The helices at this site on SWR1-complex protein 7, from Saccharomycetaceae, mix leucines with charged and amide side chains. A binder has to cover greasy surface without stranding polar groups away from water or a partner.

Target sequence: MDYPSNIVLLLLQIVLQRQQTLAHRDKSLHLQELLREPIIDGDILMEFKKHKLVQFYGPQYCHDISLRGLKTLVKDIFANGIPNVTPHSETNEPVTVVALANYYYVQRINELQETELPQLKEILLRKLEHMT

Starting minibinder, 93 residues: DDDDDDREFLLFAIEDVVTLMRVGRKFPGPHPGSIEVILSQVVEALADLVPDEEVRELKKIFSKLVRFRDDGGDDDDVEEILEKVERILRRRR

This is the structural model for those sequences.
């Protein structure tokens, strides 16, 4: 999957929030089914494209994505699922928006600690030297 | 220019961390304390760059937010800290 974990996590949060709204407005829609097969619409696209994090990555990754492209991205995220590196796949439970979001949350925390935090410390220390 | 690249990374890192904290509060599951460590280290690094009184206020607010996160801390308090951090970084340029 070509998208960064923080972008995937953001998208999953926007998708979850939208499913909750749809299920609240239309009682024929069941939230648990939506979490397994979410409805991806233009409201999700608009919320995603305007987010500052998406704008930082620019049009190469996220900024100019179409609704069709977004649907394909969500489909790919669900198809990739949660890696089977853990022994906790004890049931054939379907993958949900919440399960995926929890995985990408932990993944992003690890990436921040291994890559962004050291770089942030280095930049701040360098700026301190220039100010003295 | 290296200074422009550094500033862009800092703004990105702030937005990345804010997004992660906001999203993490909306999903059930374990929330490791790594975000608190990252934010604490940002505040500590800023302590060497700004007047002591501003740093002490940021450390105080940040320490409250770290403790309140496990108890459902307020998103407005996190936003206030990150806006102050961003303002301080902009002013130092």
């Amino acid at each position: 999957m070509d998208y960064p974990s923080n972008i995937v996590l953001l998208l999953l949060q926007i998708v979850l929030q939208r499913q909750q709204t749809l299920a609240h407005r239309d009682k024929s829609l069941h939230l648990q089914e939506l979490l397994r097969e979410p409805i991806i619409d233009g409201d999700i696209l608009m919320e995603f494209k305007k987010h500052k994090l998406v704008q930082f990555y620019g049009p190469q990754y996220c900024h100019d994505i179409s609704l069709r492209g977004l649907k394909t991205l969500v489909k790919d995220i669900f198809a990739n699922g949660i890696p089977n590196v853990t022994p906790h796949s004890e049931t054939n439970e379907p993958v949900t928006v919440v399960a995926l979001a929890n995985y990408y949350y932990v993944q992003r925390i690890n990436e921040l600690q291994e890559t962004e935090l050291p770089q942030l410390k280095e930049i701040l220390l360098r700026k301190l030297e220039h100010m003295t | 220019d290296d200074d422009d690249d550094d500033r862009e990374f800092l703004l990105f890192a702030i937005e990345d961390v804010v997004t992660l904290m906001r999203v993490g509060r909306k999903f059930p599951g374990p929330h490791p304390g790594s975000i608190e460590v990252i934010l604490s280290q940002v505040v500590e690094a800023l302590a060497d760059l700004v007047p002591d009184e501003e740093v002490r206020e940021l450390k105080k607010i940040f320490s409250k937010l770290v403790r309140f996160r496990d108890d459902g801390g307020d998103d407005d308090d996190v936003e206030e800290i990150l806006e102050k951090v961003e303002r301080i970084l902009r002013r130092r340029r």

All structures and outcomes here are computed predictions, untested by experiment. Each step makes substitutions in the working design, the best binder so far. Initially this is the starting sequence, which the model cannot place reliably on the target.

## Step 1: D6I and D16E

The model suggests that D6I with D16E leaves affinity lower than before. Binder helix 1 trades one acid for a hydrophobic residue and lengthens another, but neither design has a dependable pose to explain the loss.

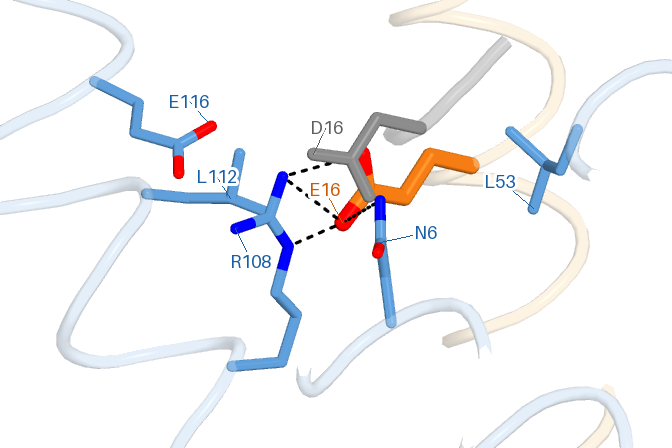
D16E, with the old side chain in gray, the new in orange, and target N6, R108 and L112 in blue. These views use one predicted model apiece and draw its polar contacts as dashes; the text counts only contacts that most of the models share.

## Step 2: D3Q and R92E

If D3Q and R92E are applied, predicted binding stays about flat. Both alter charge near the binder's ends, and its placement remains uncertain. Neither is kept.

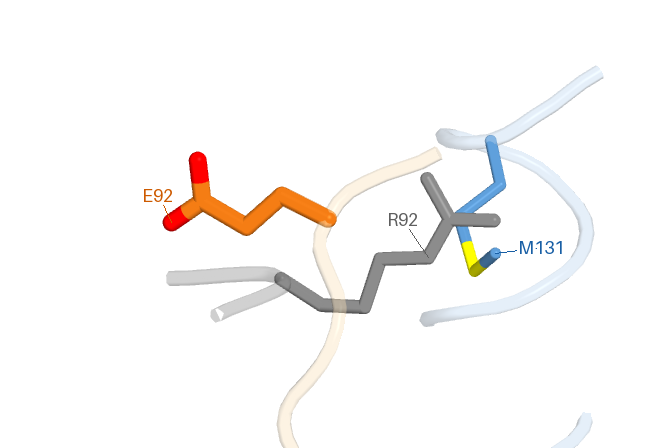
R92E with target M131.

## Step 3: E8D and E15D

Per the model, binding moves downward after E8D and E15D. Both shorten helix 1 acids. Aspartate generally suits helices less than glutamate, but there are no reliable contacts to interpret.

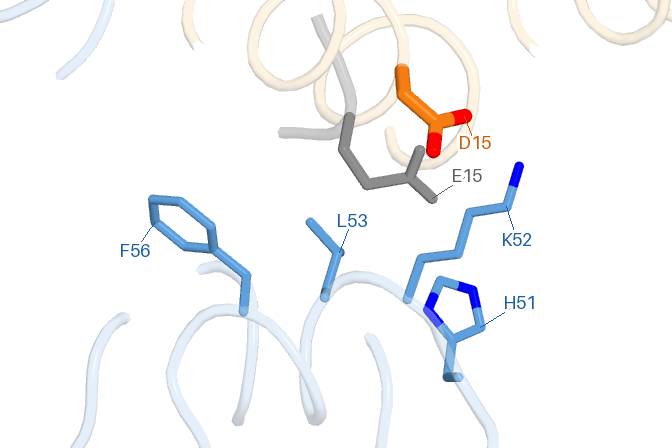
E15D with target H51, K52, L53 and F56.

## Step 4: F9Y and F12H

The model suggests that F9Y with F12H lowers affinity. Both helix 1 rings become more polar, though with docking still unresolved the cause is unclear.

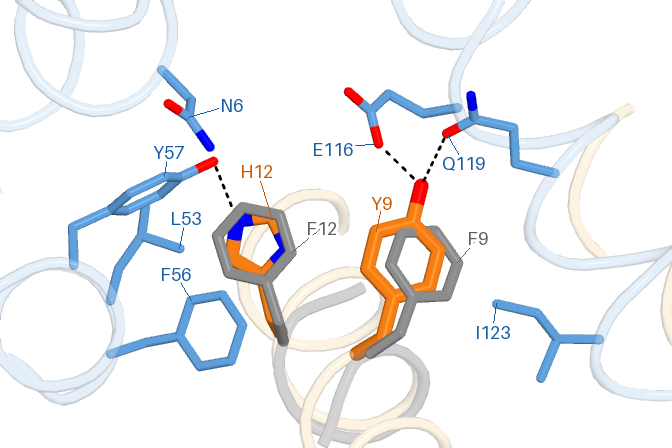
F9Y and F12H with target L53, F56, E116 and I123.

## Step 5: F27L and D48Y

With F27L and D48Y applied, predicted binding goes up sharply, and a credible pose emerges. Binder L27, in the loop after helix 1, rests against target A101 and N102. Y48, on helix 2, covers target L124, L125 and L128, a patch that plausibly suits a ring better than a carboxylate. Either substitution could drive the gain, and both enter the working design.

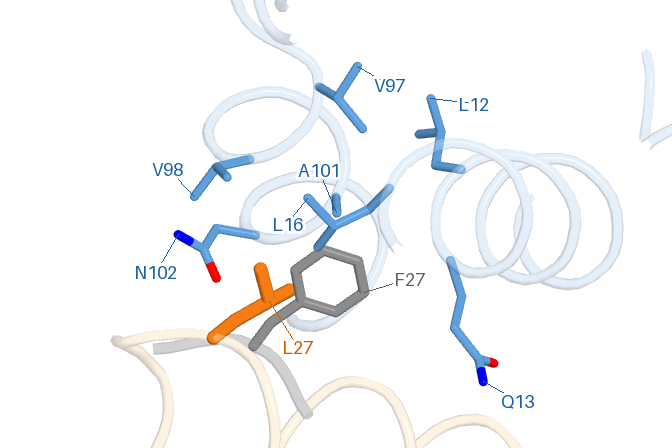
F27L with target V98, A101 and N102.

## Step 6: F12L and L82V

Modelled binding moves neither up nor down appreciably after F12L and L82V. Leucine at binder position 12 meets target L53 and F56, as phenylalanine does. On helix 4, V82 grazes target K52, whereas L82 has no lasting contact. The working design is unchanged.

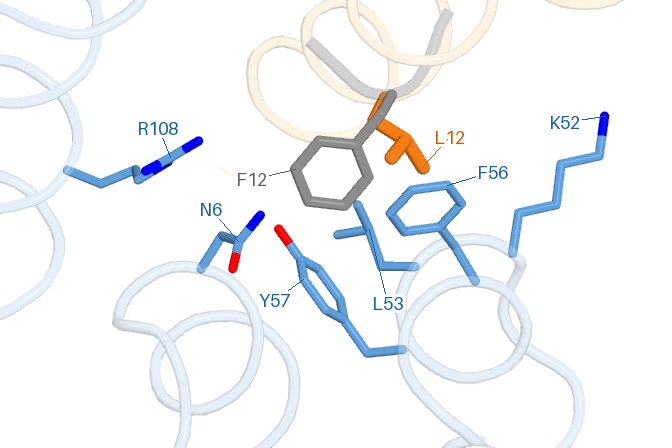
F12L with target K52, L53 and F56.

## Step 7: A13S and L20M

The model suggests that A13S with L20M leaves affinity roughly where it was. On helix 1, M20 retains leucine's contacts with target Y105, R108 and I109 and adds L9. Binder position 13 only skims the target, shifting from L117 to E116 and L120. Neither is carried forward.

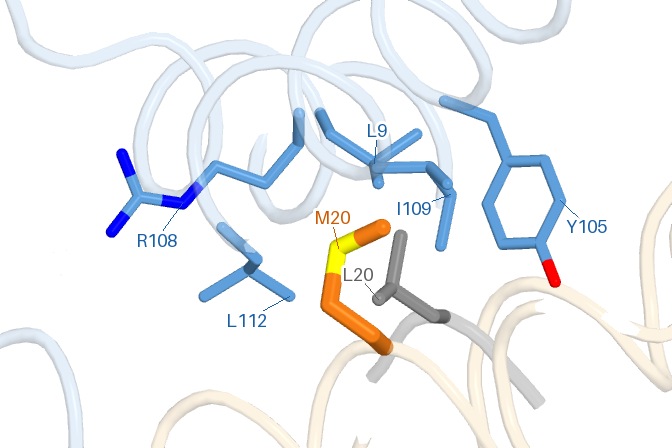
L20M with target L9, Y105, R108 and I109.

## Step 8: Q41L and E86M

If Q41L and E86M are applied, binding is expected to stay about level. Binder position 41 still meets target L117 but loses its hydrogen bond to the Q113 backbone, while position 86 loses its salt bridge to target K52. These links may be dispensable, or offset by new bridges from binder D3 and D6 to target K127 and R126. The pair is set aside.

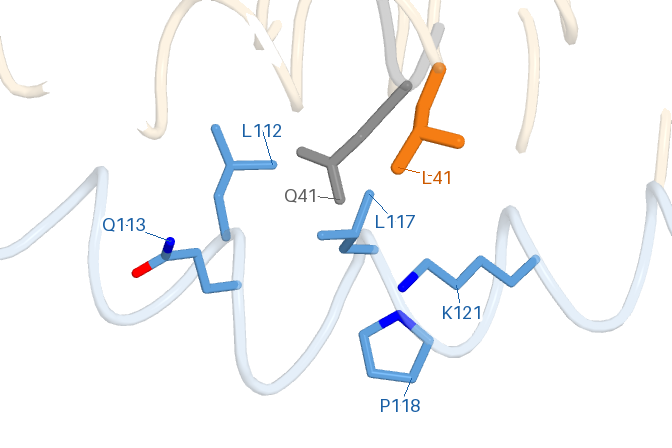
Q41L with target Q113 and L117.

## Step 9: T19V and K26Q

Per the model, binding moves strongly upward after T19V and K26Q, both on helix 1. Valine replaces threonine's hydroxyl with a methyl and reaches target L9 as well as L10, probably a better match for those leucines. Where K26 brushes target Q17, neutral Q26 settles against target L16. Both are kept, their separate contributions unknown.

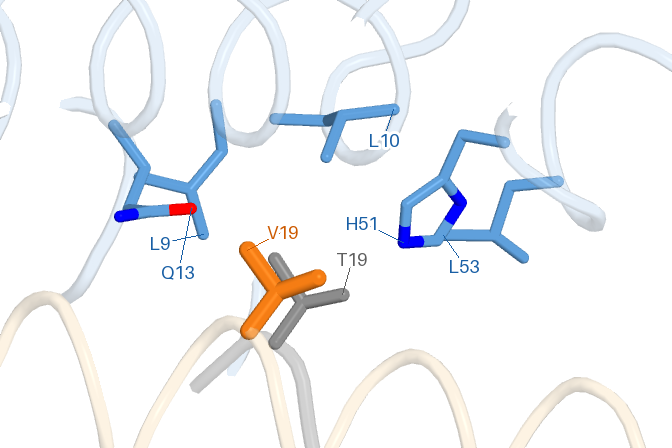
T19V with target L9, L10 and Q13.

## Step 10: L10V and A45M

The model suggests that L10V with A45M leaves affinity far lower. Binder M45 extends alanine's faint contact into packing against target L117, L120, K121 and L124, while the shorter V10 nearly loses target L120. Lost packing at 10 or excess length at 45 could be responsible.

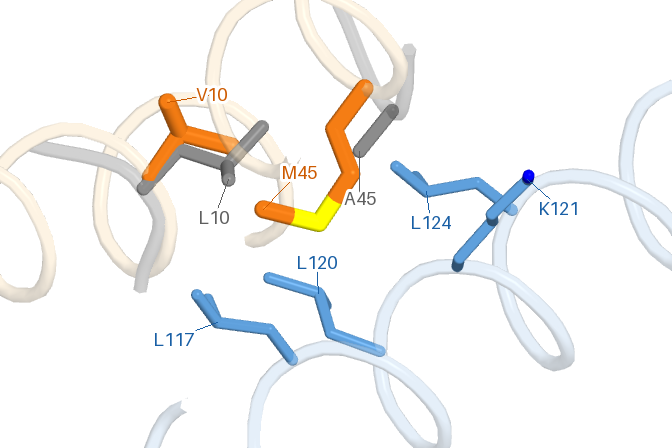
A45M and L10V with target L117, L120, K121 and L124.

## Step 11: S34K and I88L

If S34K and I88L are applied, predicted binding drops steeply. Binder position 34 lies against target I109 before and after, and position 88 has no steady target partner in either form. The contacts do not explain the loss.

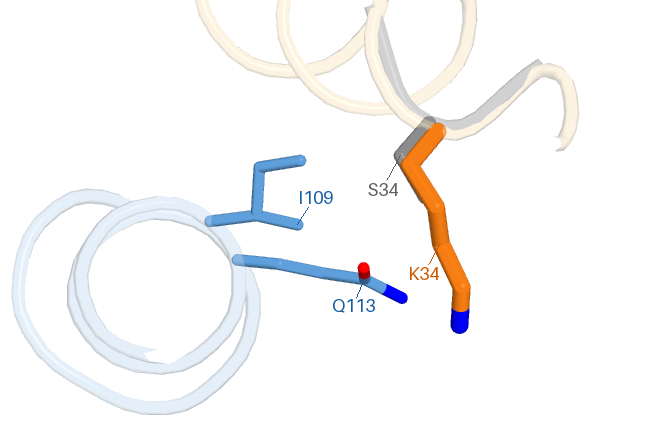
S34K with target I109 and Q113.

## Step 12: D16E and Q41E

Computed binding moves downward after D16E and Q41E. Binder E16 preserves the hydrogen bond to target N6 and the salt bridge to R108, and also reaches L53. Binder E41 exchanges its bond to the target Q113 backbone for a bridge to K121. Elsewhere, binder D6, F9 and V19 lose some packing, so a shift in helix 1 may outweigh the gains.

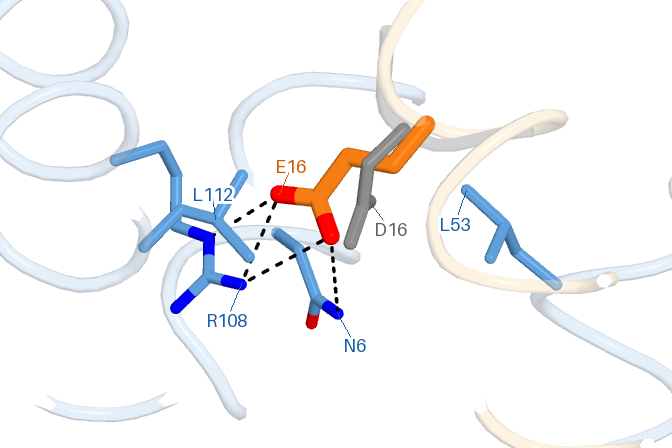
D16E with target N6, L53, R108 and L112.

## Step 13: V42Q and E44R

The model suggests that V42Q with E44R leaves affinity much lower. On helix 2, position 42 turns polar and moves from target L117 to L120. Reversing the charge at 44 replaces a salt bridge to target K121 with a glancing touch on L124. Either could be costly.

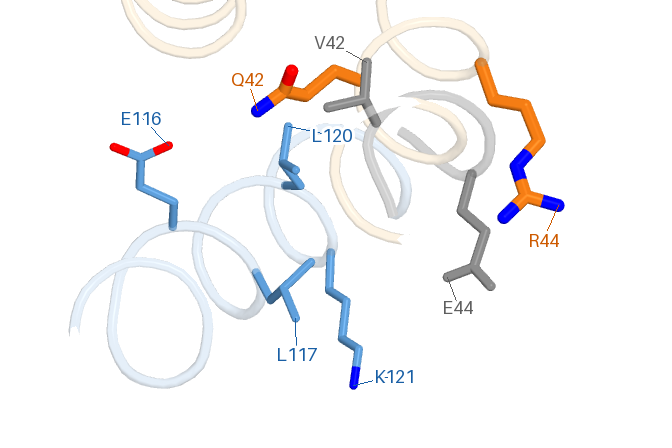
V42Q and E44R with target L117, L120 and K121.

## Step 14: D6W and H31V

With D6W and H31V applied, binding is predicted to fall heavily. Binder W6 lies against target L124 and K127 but gives up aspartate's L120 contact and K127 salt bridge. Loop position 31 stays on target Y105. The lost charge pair is a plausible cause, though not isolated.

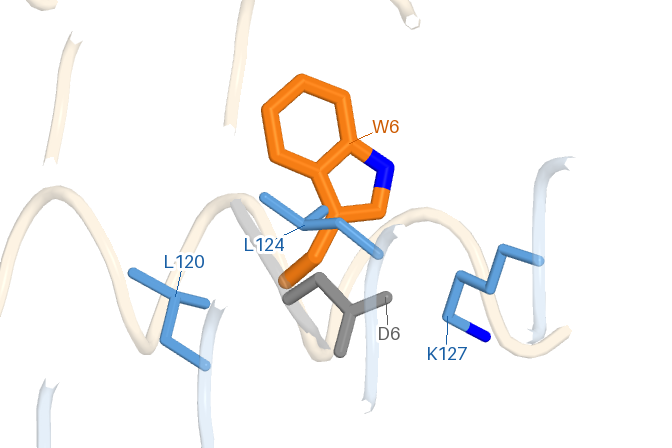
D6W with target L120, L124 and K127.

## Step 15: F12N and L20E

Per the model, binding moves far downward after F12N and L20E. Binder N12 keeps target F56 but loses K52 and L53. Binder E20 forms a salt bridge to target R108 while leaving L9, Y105 and I109. The bridge apparently cannot repay the lost hydrophobic packing.

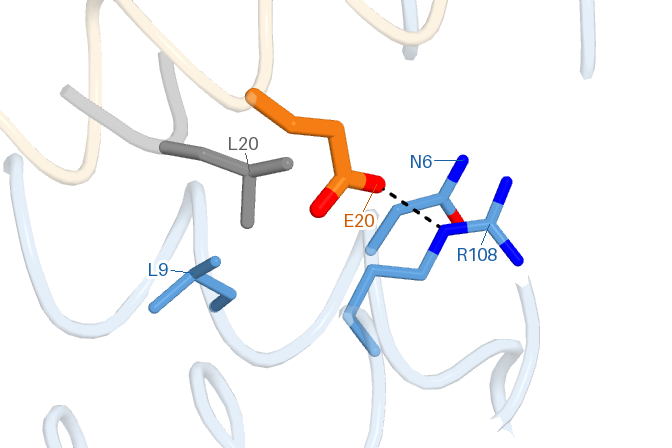
L20E with target N6, L9 and R108, the old binder overlaid on the new pose.

## Step 16: E8P and E44Y

The model suggests that E8P with E44Y greatly reduces affinity, and the binder no longer docks reliably. Binder E8 only grazes target F56, but proline may disrupt helix 1. Tyrosine at 44 cannot reproduce the salt bridge to target K121.

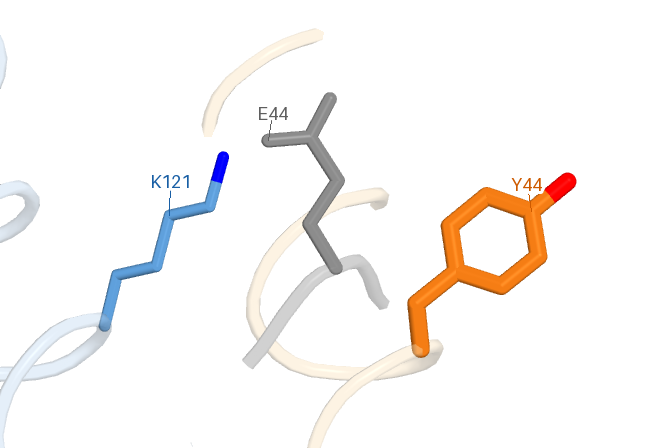
E44Y with target K121.

## Step 17: V42I and A45I

If V42I and A45I are applied, predicted binding goes up. Binder position 42 stays against target L117. Where A45 merely brushes target L120 and L124, I45 nestles against L117, L120 and K121, probably filling spare room. Methionine reaches these residues too in step 10, so side-chain shape or the accompanying substitutions may account for the difference. Both isoleucines are kept.

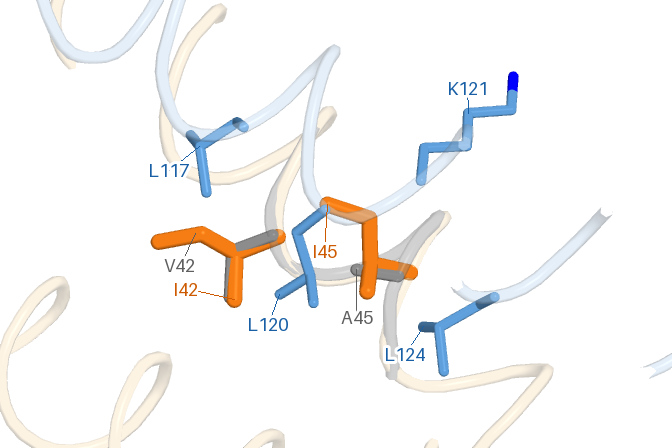
A45I and V42I with target L117, L120, K121 and L124.

## Step 18: F9L and F12L

Modelled binding moves downward after F9L and F12L. Binder position 9 keeps target L120 but loses E116, and position 12 keeps target L53 and F56 but loses K52. Since F12L is tolerated in step 6, F9L is the likelier cause, although the background differs.

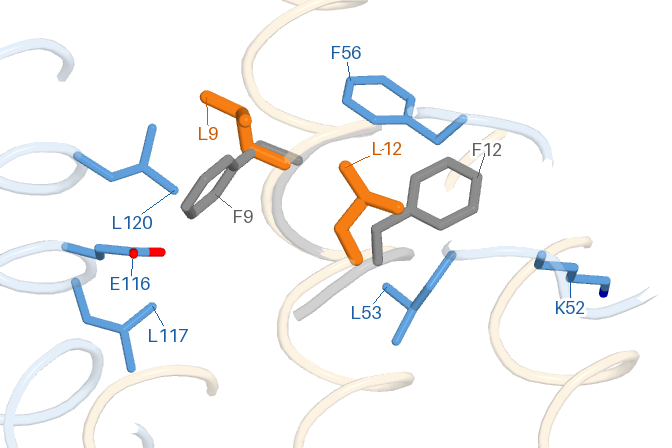
F12L and F9L with target K52, L53, F56, E116 and L120.

## The resulting design

The best design comes from step 17 and is predicted to bind far better than the start. It carries T19V, K26Q, F27L, V42I, A45I and D48Y.

Final sequence: DDDDDDREFLLFAIEDVVVLMRVGRQLPGPHPGSIEVILSQIVEILAYLVPDEEVRELKKIFSKLVRFRDDGGDDDDVEEILEKVERILRRRR

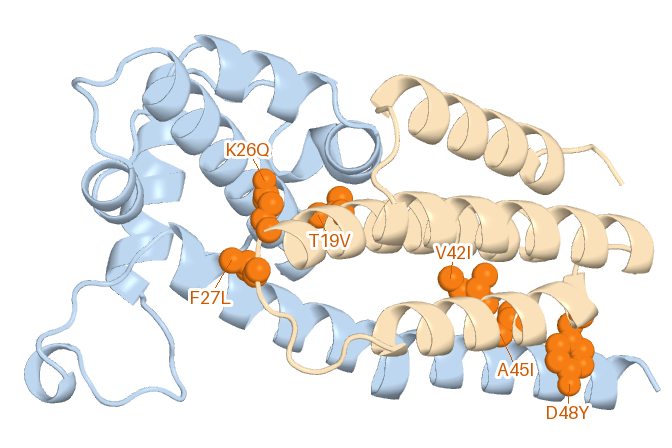
The final complex, target in pale blue and binder in pale orange, with side chains that differ from the start as orange spheres.

## What the target wants

The predictions favor a hydrophobic face across binder helices 1 and 2. On helix 1, F9 and L10 cover target L120, phenylalanine or leucine at 12 covers target L53 and F56, and V19 meets target L9 and L10. Leucine or methionine at 20 suits target Y105 and I109. Nearby, neutral Q26 meets target L16, and loop residue L27 meets target V98, A101 and N102. On helix 2, isoleucines at 42 and 45 engage the surface around target L117, and aromatic Y48 covers target L125 and L128.

The favored design also keeps binder acids D6, D16 and E44 opposite target K127, R108 and K121, respectively. The polar links from binder Q41 and E86 look more negotiable.

Because substitutions come in pairs, individual warnings are tentative. In the binder, the predictions disfavor polar residues at 12, 20 and 42, smaller side chains at 9 and 10, loss of the acid at 6 or 44, lysine at 34, and proline within helix 1. They give no support for trading hydrophobic packing for an extra salt bridge.